# Reading a nanobody interface with a Streptomyces DUF6193 protein

The target is a DUF6193 family natural product biosynthesis protein, or possibly one domain of it, from an unclassified Streptomyces. Its site spans helical residues such as R19, W23 and R36, strand residues such as Y58, S60 and F80, and loops carrying H61, F72, R94 and F97.

Target sequence: MNVNEETRAAVVEAQWIDRRRTWADGLERLGPKVWRLGTIAVLEAAHAHPLLRQLYPYTSHCHVHFSSTTRFPYEVAVPFVIPLPDGRFRVVRRDPFGEVGEVATAGEAVDLVAAHAPPSLRLATTGLPMDA

Starting nanobody, our binder: QVQLQESGGGLVQAGGSLRLSCAASERLDDIDDIGWFRQAPGREREFLAQIEMELGDTYYAESVKDRTTISRDNAKNTVYLEMNNLNADDTGIYFCAAINFKKGPSYDEYAYWGQGTQVTVSS

Here is the predicted structure of the unmutated complex.
Amino acid sequence: MNVNEETRAAVVEAQWIDRRRTWADGLERLGPKVWRLGTIAVLEAAHAHPLLRQLYPYTSHCHVHFSSTTRFPYEVAVPFVIPLPDGRFRVVRRDPFGEVGEVATAGEAVDLVAAHAPPSLRLATTGLPMDA
Amino acid sequence: QVQLQESGGGLVQAGGSLRLSCAASERLDDIDDIGWFRQAPGREREFLAQIEMELGDTYYAESVKDRTTISRDNAKNTVYLEMNNLNADDTGIYFCAAINFKKGPSYDEYAYWGQGTQVTVSS
Repeated sequence: MNVNEETRAAVVEAQWIDRRRTWADGLERLGPKVWRLGTIAVLEAAHAHPLLRQLYPYTSHCHVHFSSTTRFPYEVAVPFVIPLPDGRFRVVRRDPFGEVGEVATAGEAVDLVAAHAPPSLRLATTGLPMDA
Repeated sequence: QVQLQESGGGLVQAGGSLRLSCAASERLDDIDDIGWFRQAPGREREFLAQIEMELGDTYYAESVKDRTTISRDNAKNTVYLEMNNLNADDTGIYFCAAINFKKGPSYDEYAYWGQGTQVTVSS
């Protein structure tokens, strides 16, 4: 691992901590809603996932995306997760665009995201394809 | 459908500041994200900043993050872009744009755009 890869890995890990802290603080300030709790659960499950942890998480509204880049423009090659008002989770693929499925738990959602990772997925921690 | 209108552009002296407004036709609570972009002549459109409406959280392009602030006023259905220490490279047309997932599930697809407001930085 060269110095640049160590720096990127630290930036990615800091982003996971920041996203989880931001949503926890948001929940405290704004109160619980099912989808706010869902977003937190997805961030926790994905941060624990050995592949997704190597991607750069960002949130838009309550949706959780996983980017191969650490700054805009984001490069999203895996599905993103939508926490639903009924407590379930919708997983949506961008290319080809479509719903992958709806599942009951954040863990199941994260597993679906990872299962749809392309072989050439570029990792945010290295800036290089996963299969390089 | 979201309609957006930018205002606050014009001529600014180098080293000065600008404050742009993006007035939305909908309540901000009904919009997912609002972003600011700019485009200089002959260049591609450049992302500057984004605010997401669930938490009010903000994101900034690295090149401008130290001198740029995006904010909102829900009562006025308006998002603002403030930028300090302007230089000639900041000259261009500034656009606000919105993400509303009713049009699609992608966070990266700004579907609604304002007309733009010209900012010109003089030396």

Numbering runs sequentially along each chain, without an antibody scheme. Every structure and outcome here is computed rather than measured, and may be mistaken. Each round alters the binder and is compared with the best design so far.

## CDR2 and the target's helices

Q: How would L55Y, in CDR2, change the interaction with the target?

A: It is predicted to weaken it. Binder L55 rests against target T22, W23 and G26, and its backbone hydrogen-bonds to target R29. The tyrosine variant has no reliable pose, perhaps because its ring is too bulky here. Leucine stays.

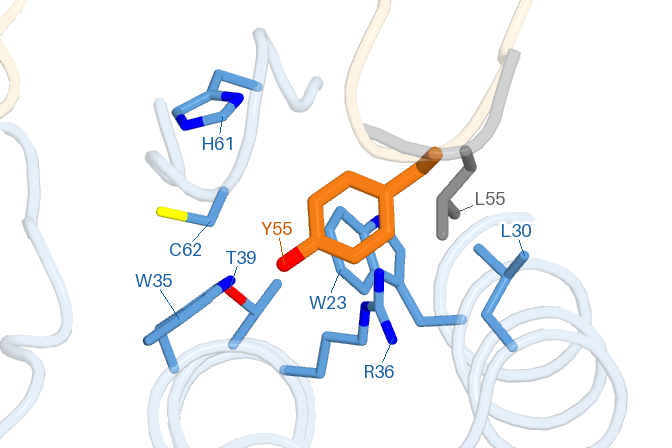
L55Y near target W23, L30 and W35, with the old side chain gray, the new one orange and target residues blue. Each close-up shows one of several predicted models, with close polar atoms joined by dashes; the text counts only contacts that most of the models share.

Q: Is the neighboring E54R worth synthesizing for tighter binding?

A: No, it is expected to bind worse. Binder E54 touches target W23 and H61, hydrogen-bonds to W35 and forms a salt bridge with R36. The variant cannot be placed confidently; arginine would plausibly set positive charge against positive charge. We keep glutamate.

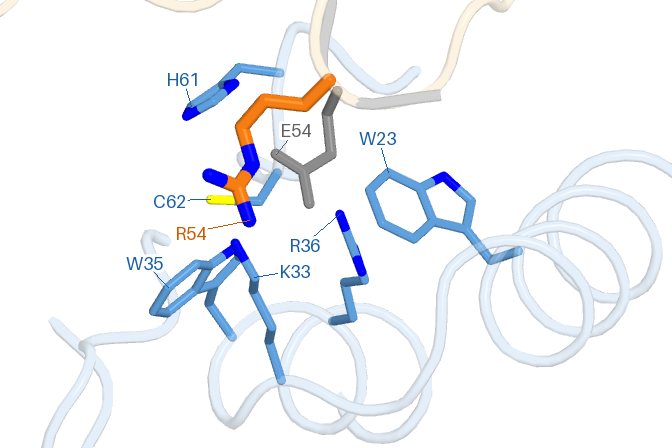
E54R with target W23, W35, R36 and H61.

## CDR3 and CDR2 across the site

Q: Tighter or looser binding after D108H, in CDR3?

A: Tighter, by prediction, and this becomes the best design so far. Binder D108 forms a salt bridge with target R94. Histidine hydrogen-bonds to that arginine instead, stays against it and also reaches target F97. A polar ring may suit this mix of charged and aromatic neighbors.

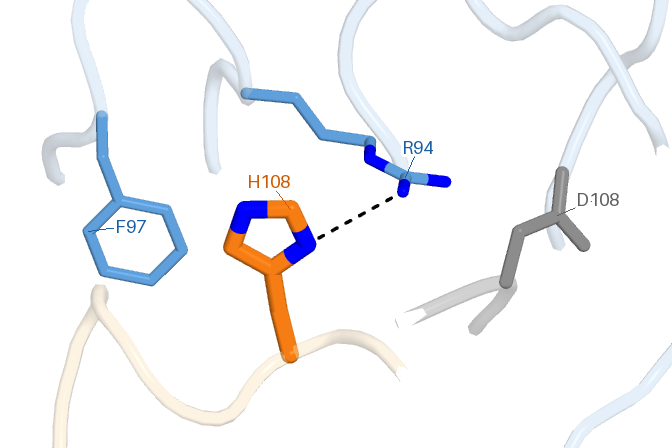
D108H with target R94 and F97.

Q: What would E54L + P105F do to the interaction?

A: The prediction is a much weaker one, with no dependable pose, so neither is kept. Leucine cannot reproduce binder E54's bonds to target W35 and R36, while phenylalanine replaces the rigid CDR3 proline lying against target F97. Either substitution could be responsible.

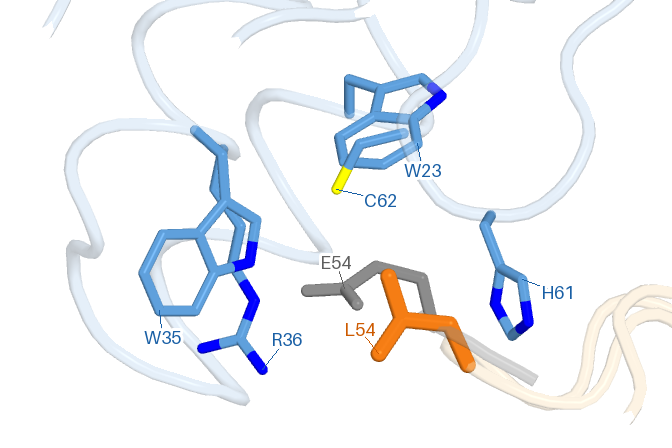
E54L with target W23, W35, R36 and H61.

Q: If we want tighter binding, should we make H108E?

A: No, its computed binding is worse, and histidine remains. Binder H108 engages target R94 and F97, whereas the glutamate variant finds no convincing pose. Aspartate and glutamate both trail histidine, suggesting that the ring matters more here than a charge opposite to R94's.

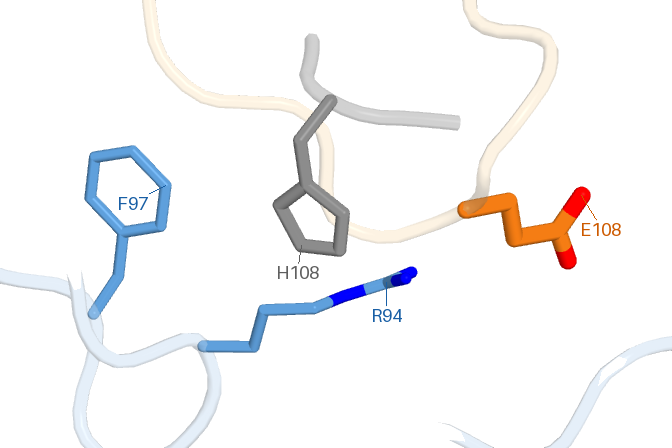
H108E with target R94 and F97.

Q: Does D57N + F101Y tighten binding or loosen it?

A: It loosens it in the model, and the pair is dropped. In CDR2, position 57 trades its salt bridge with target R19 for contact with target T22, which binder L55 leaves as it gains target L30 and R36. In CDR3, Y101 keeps phenylalanine's contact with target H63, adds H61 and hydrogen-bonds to S60. The lost charge pair may outweigh these gains, but the substitutions are not separated.

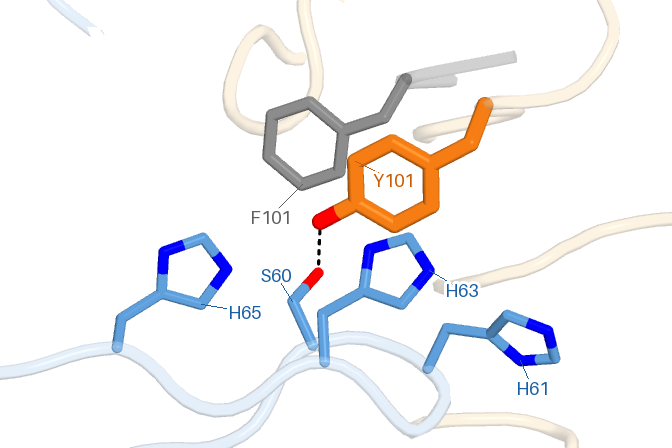
F101Y with target S60, H61, H63 and H65.

Q: How would K102R + Y107Q, both in CDR3, affect the interaction?

A: They are predicted to strengthen it, and both carry forward. By this stage neither old residue holds a steady target contact. Binder R102 lies against target H61 and hydrogen-bonds to it, while Q107 touches target D95 and bonds through its backbone to R94.

Elsewhere, binder E52 gains target S60 and H61, binder E54 bonds to H61, and binder F101 leaves target H63. Engaging idle positions probably helps, though this round cannot divide the credit.

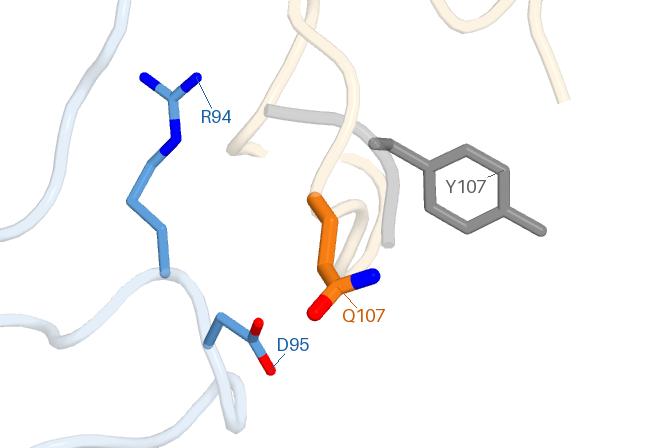
Y107Q with target R94 and D95.

## CDR2 and CDR1, from helix to strand

Q: Is L55Y worth synthesizing on this background?

A: No, it is expected to bind far worse, and we discard it. Binder L55 still meets target T22, W23, G26 and R29, and the tyrosine variant again lacks a trustworthy pose. The CDR3 changes seem to do nothing to accommodate a ring here.

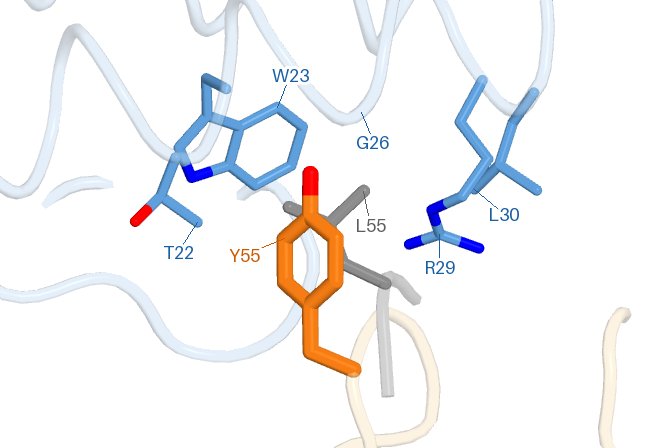
L55Y with target T22, W23, G26 and R29.

Q: Tighter or looser after L55M + S106L?

A: Much looser, the model says, so neither stays. Methionine replaces the branched leucine against the target's helix with a longer, more flexible chain. Leucine adds bulk in CDR3, where binder S106 only grazes target F97. No reliable pose emerges, and we cannot blame either alone.

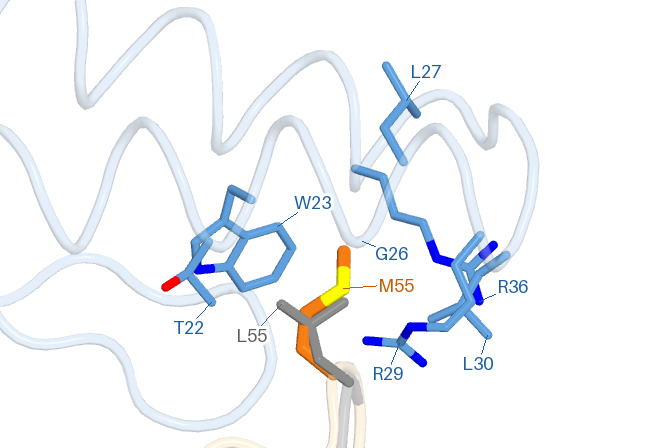
L55M with target T22, W23, G26 and R29.

Q: How would D33F, in CDR1, change the interaction?

A: It is predicted to weaken it greatly, so aspartate stays. Binder D33 sits against target S60 and hydrogen-bonds to it. The variant's placement is uncertain, but a phenyl ring cannot make that bond and may crowd the strand.

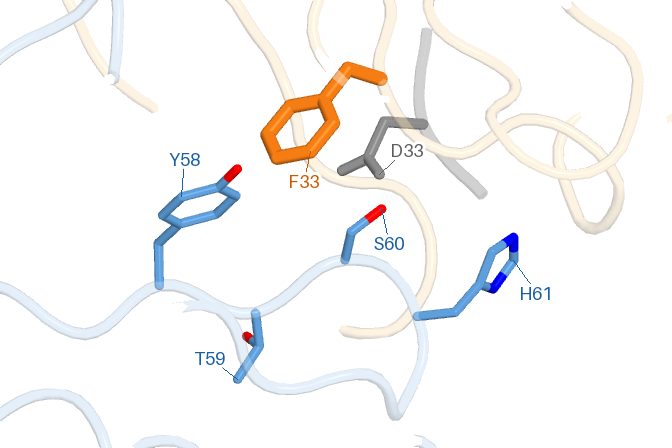
D33F with target Y58, T59, S60 and H61.

## Around target F97 and R19

Q: Would Q107Y be worth making for tighter binding?

A: No, it is modelled to bind worse, and glutamine remains. Binder Q107 engages target R94 and D95, while tyrosine holds no lasting contact. Binder Y59 gains bonds to target R19 and T59, but the links that binder E52 and E54 gained around target H61 in round 7 disappear. With R102 unchanged, this isolates a benefit of glutamine, perhaps in how it seats the loop.

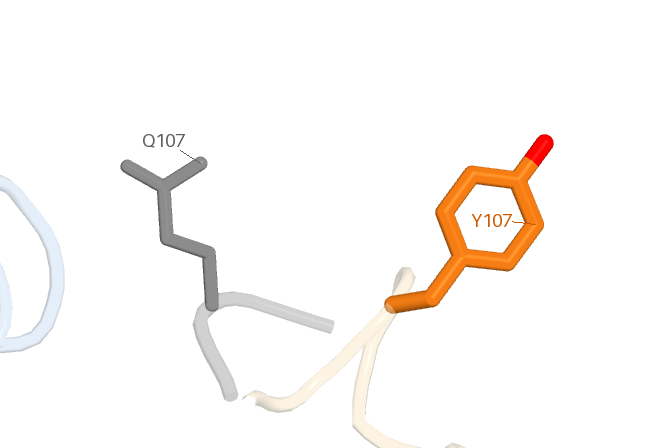
Q107Y, with no target residue close enough to be drawn.

Q: Is binding tighter or looser with P105R?

A: It is computed to be tighter, and arginine joins the best design so far. Both side chains lie against target F97, and binder F101 now reaches that ring too. Arginine can pair favorably with an aromatic face, and removing proline may let CDR3 adjust; the contacts do not distinguish these explanations.

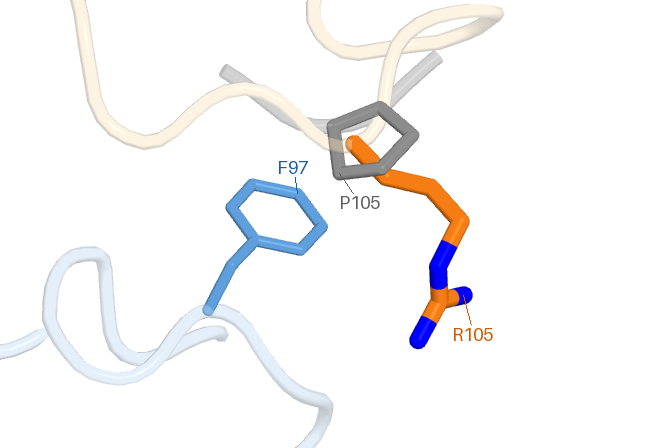
P105R with target F97.

Q: What does D57T do to the interaction?

A: It weakens it sharply in the prediction, and is not kept. The salt bridge from binder D57 to target R19 gives way to contact with target T22. Binder Y59 gains bonds to target T59, but binder E52, L55 and F101 lose target S60, T22 and H65, respectively. Threonine, like asparagine earlier, is neutral, which points to the charge as important.

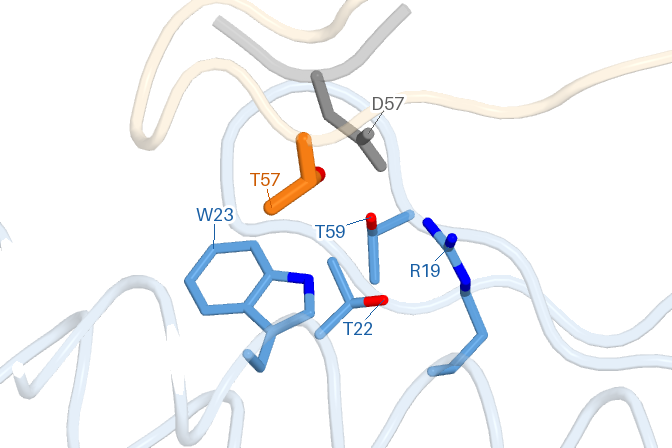
D57T with target R19, T22, W23 and T59.

Q: Is D57P worth synthesizing if the goal is tighter binding?

A: No, expect far worse binding, with no credible pose. Proline offers no charge to target R19 and also constrains the CDR2 backbone. Binder D57 stays, and the case for an acid here grows.

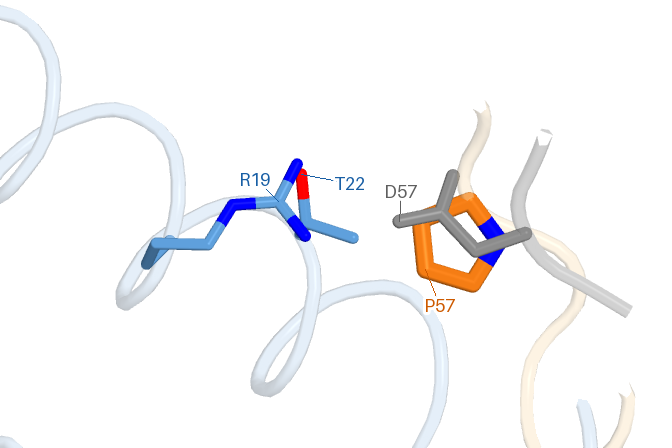
D57P with target R19 and T22.

Q: With R105 in place, does Q107Y bind tighter or looser?

A: Far looser, by prediction, so we retain glutamine. Tyrosine now reaches target F80 and F97, but gives up R94 and D95. Binder Y59 and F101 gain target T59 and H63, yet binder E52 and E54 again lose their added links around target H61. New aromatic contact apparently cannot repay those losses.

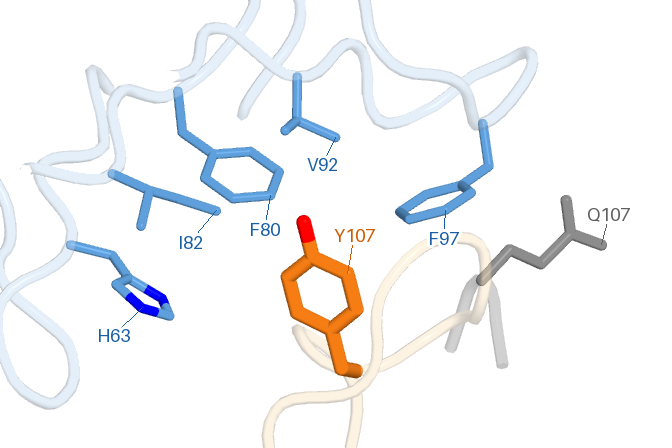
Q107Y with target H63, F80, V92 and F97.

## CDR3 beside target Y58 and H61

Q: How would E109D change the interaction?

A: It is predicted to strengthen it, and we carry it forward. Either acid touches target Y58, hydrogen-bonds to it and forms a salt bridge with target R94. The gains lie nearby: binder R105 bonds to the backbone of target F97, and binder Q107 to target D95. The shorter side chain may draw the loop into a better fit.

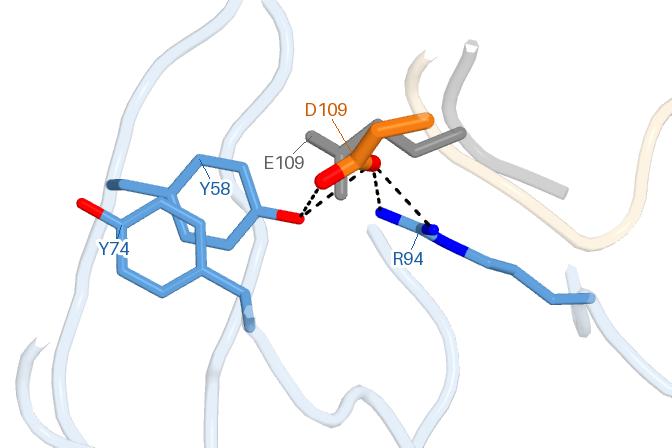
E109D with target Y58, Y74 and R94.

Q: Is R102K worth making for tighter binding?

A: No, it is expected to bind worse, and arginine stays. Binder R102 now simply lies against target H61, whereas lysine hydrogen-bonds to it. The charge is the same, so arginine's broad, flat end may suit the histidine ring better, though the contacts leave this unsettled.

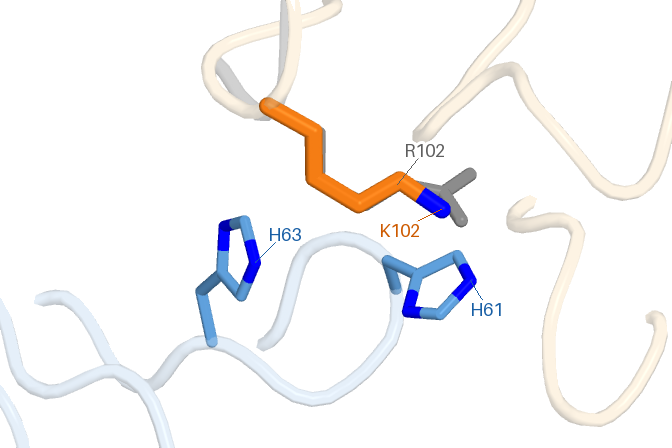
R102K with target H61 and H63.

## What the target wants from a binder

The best design overall comes from round 16 and carries K102R + P105R + Y107Q + D108H + E109D, all in CDR3. Its predicted binding is far better than the starting nanobody's, and its interface is modelled with confidence.

Final sequence: QVQLQESGGGLVQAGGSLRLSCAASERLDDIDDIGWFRQAPGREREFLAQIEMELGDTYYAESVKDRTTISRDNAKNTVYLEMNNLNADDTGIYFCAAINFRKGRSQHDYAYWGQGTQVTVSS

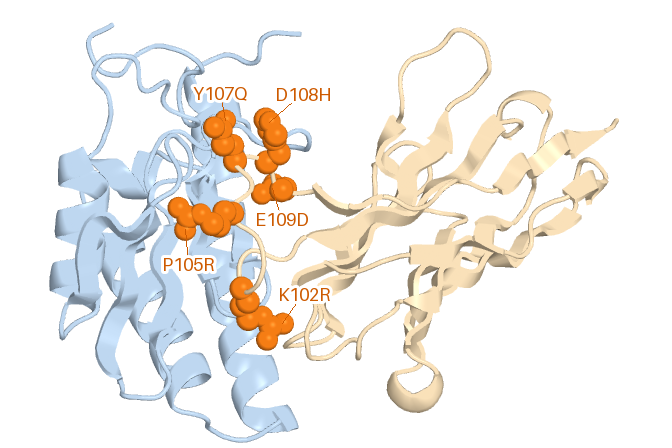
The final complex, with the target pale blue, the binder pale orange and side chains that differ from the start as orange spheres.

In CDR1 and CDR2, the predictions favor keeping the starting chemistry. Binder E54 and D57 supply negative charge to target R36 and R19, L55 fits a branched hydrocarbon against the helix around target W23, and D33 hydrogen-bonds to target S60. Binder D32 and E52 meet target H61, and binder F37, F47 and Y110 gather at target F72, though these positions are never varied.

In CDR3, they favor arginine at 102 against target H61, arginine at 105 against F97, glutamine at 107 beside R94 and D95, and a short acid at 109 between Y58 and R94. Histidine outperforms either acid at 108, although it is no longer among the final design's main contacts. Binder F101 provides aromatic contact with target H65, F80, R94 and F97.

The predictions argue against reversing the charge at 54, removing it at 57, or placing phenylalanine at 33, tyrosine at 55 or 107, or lysine at 102. Judge each substitution by the whole interface, since a new contact at one position can come with losses in another loop.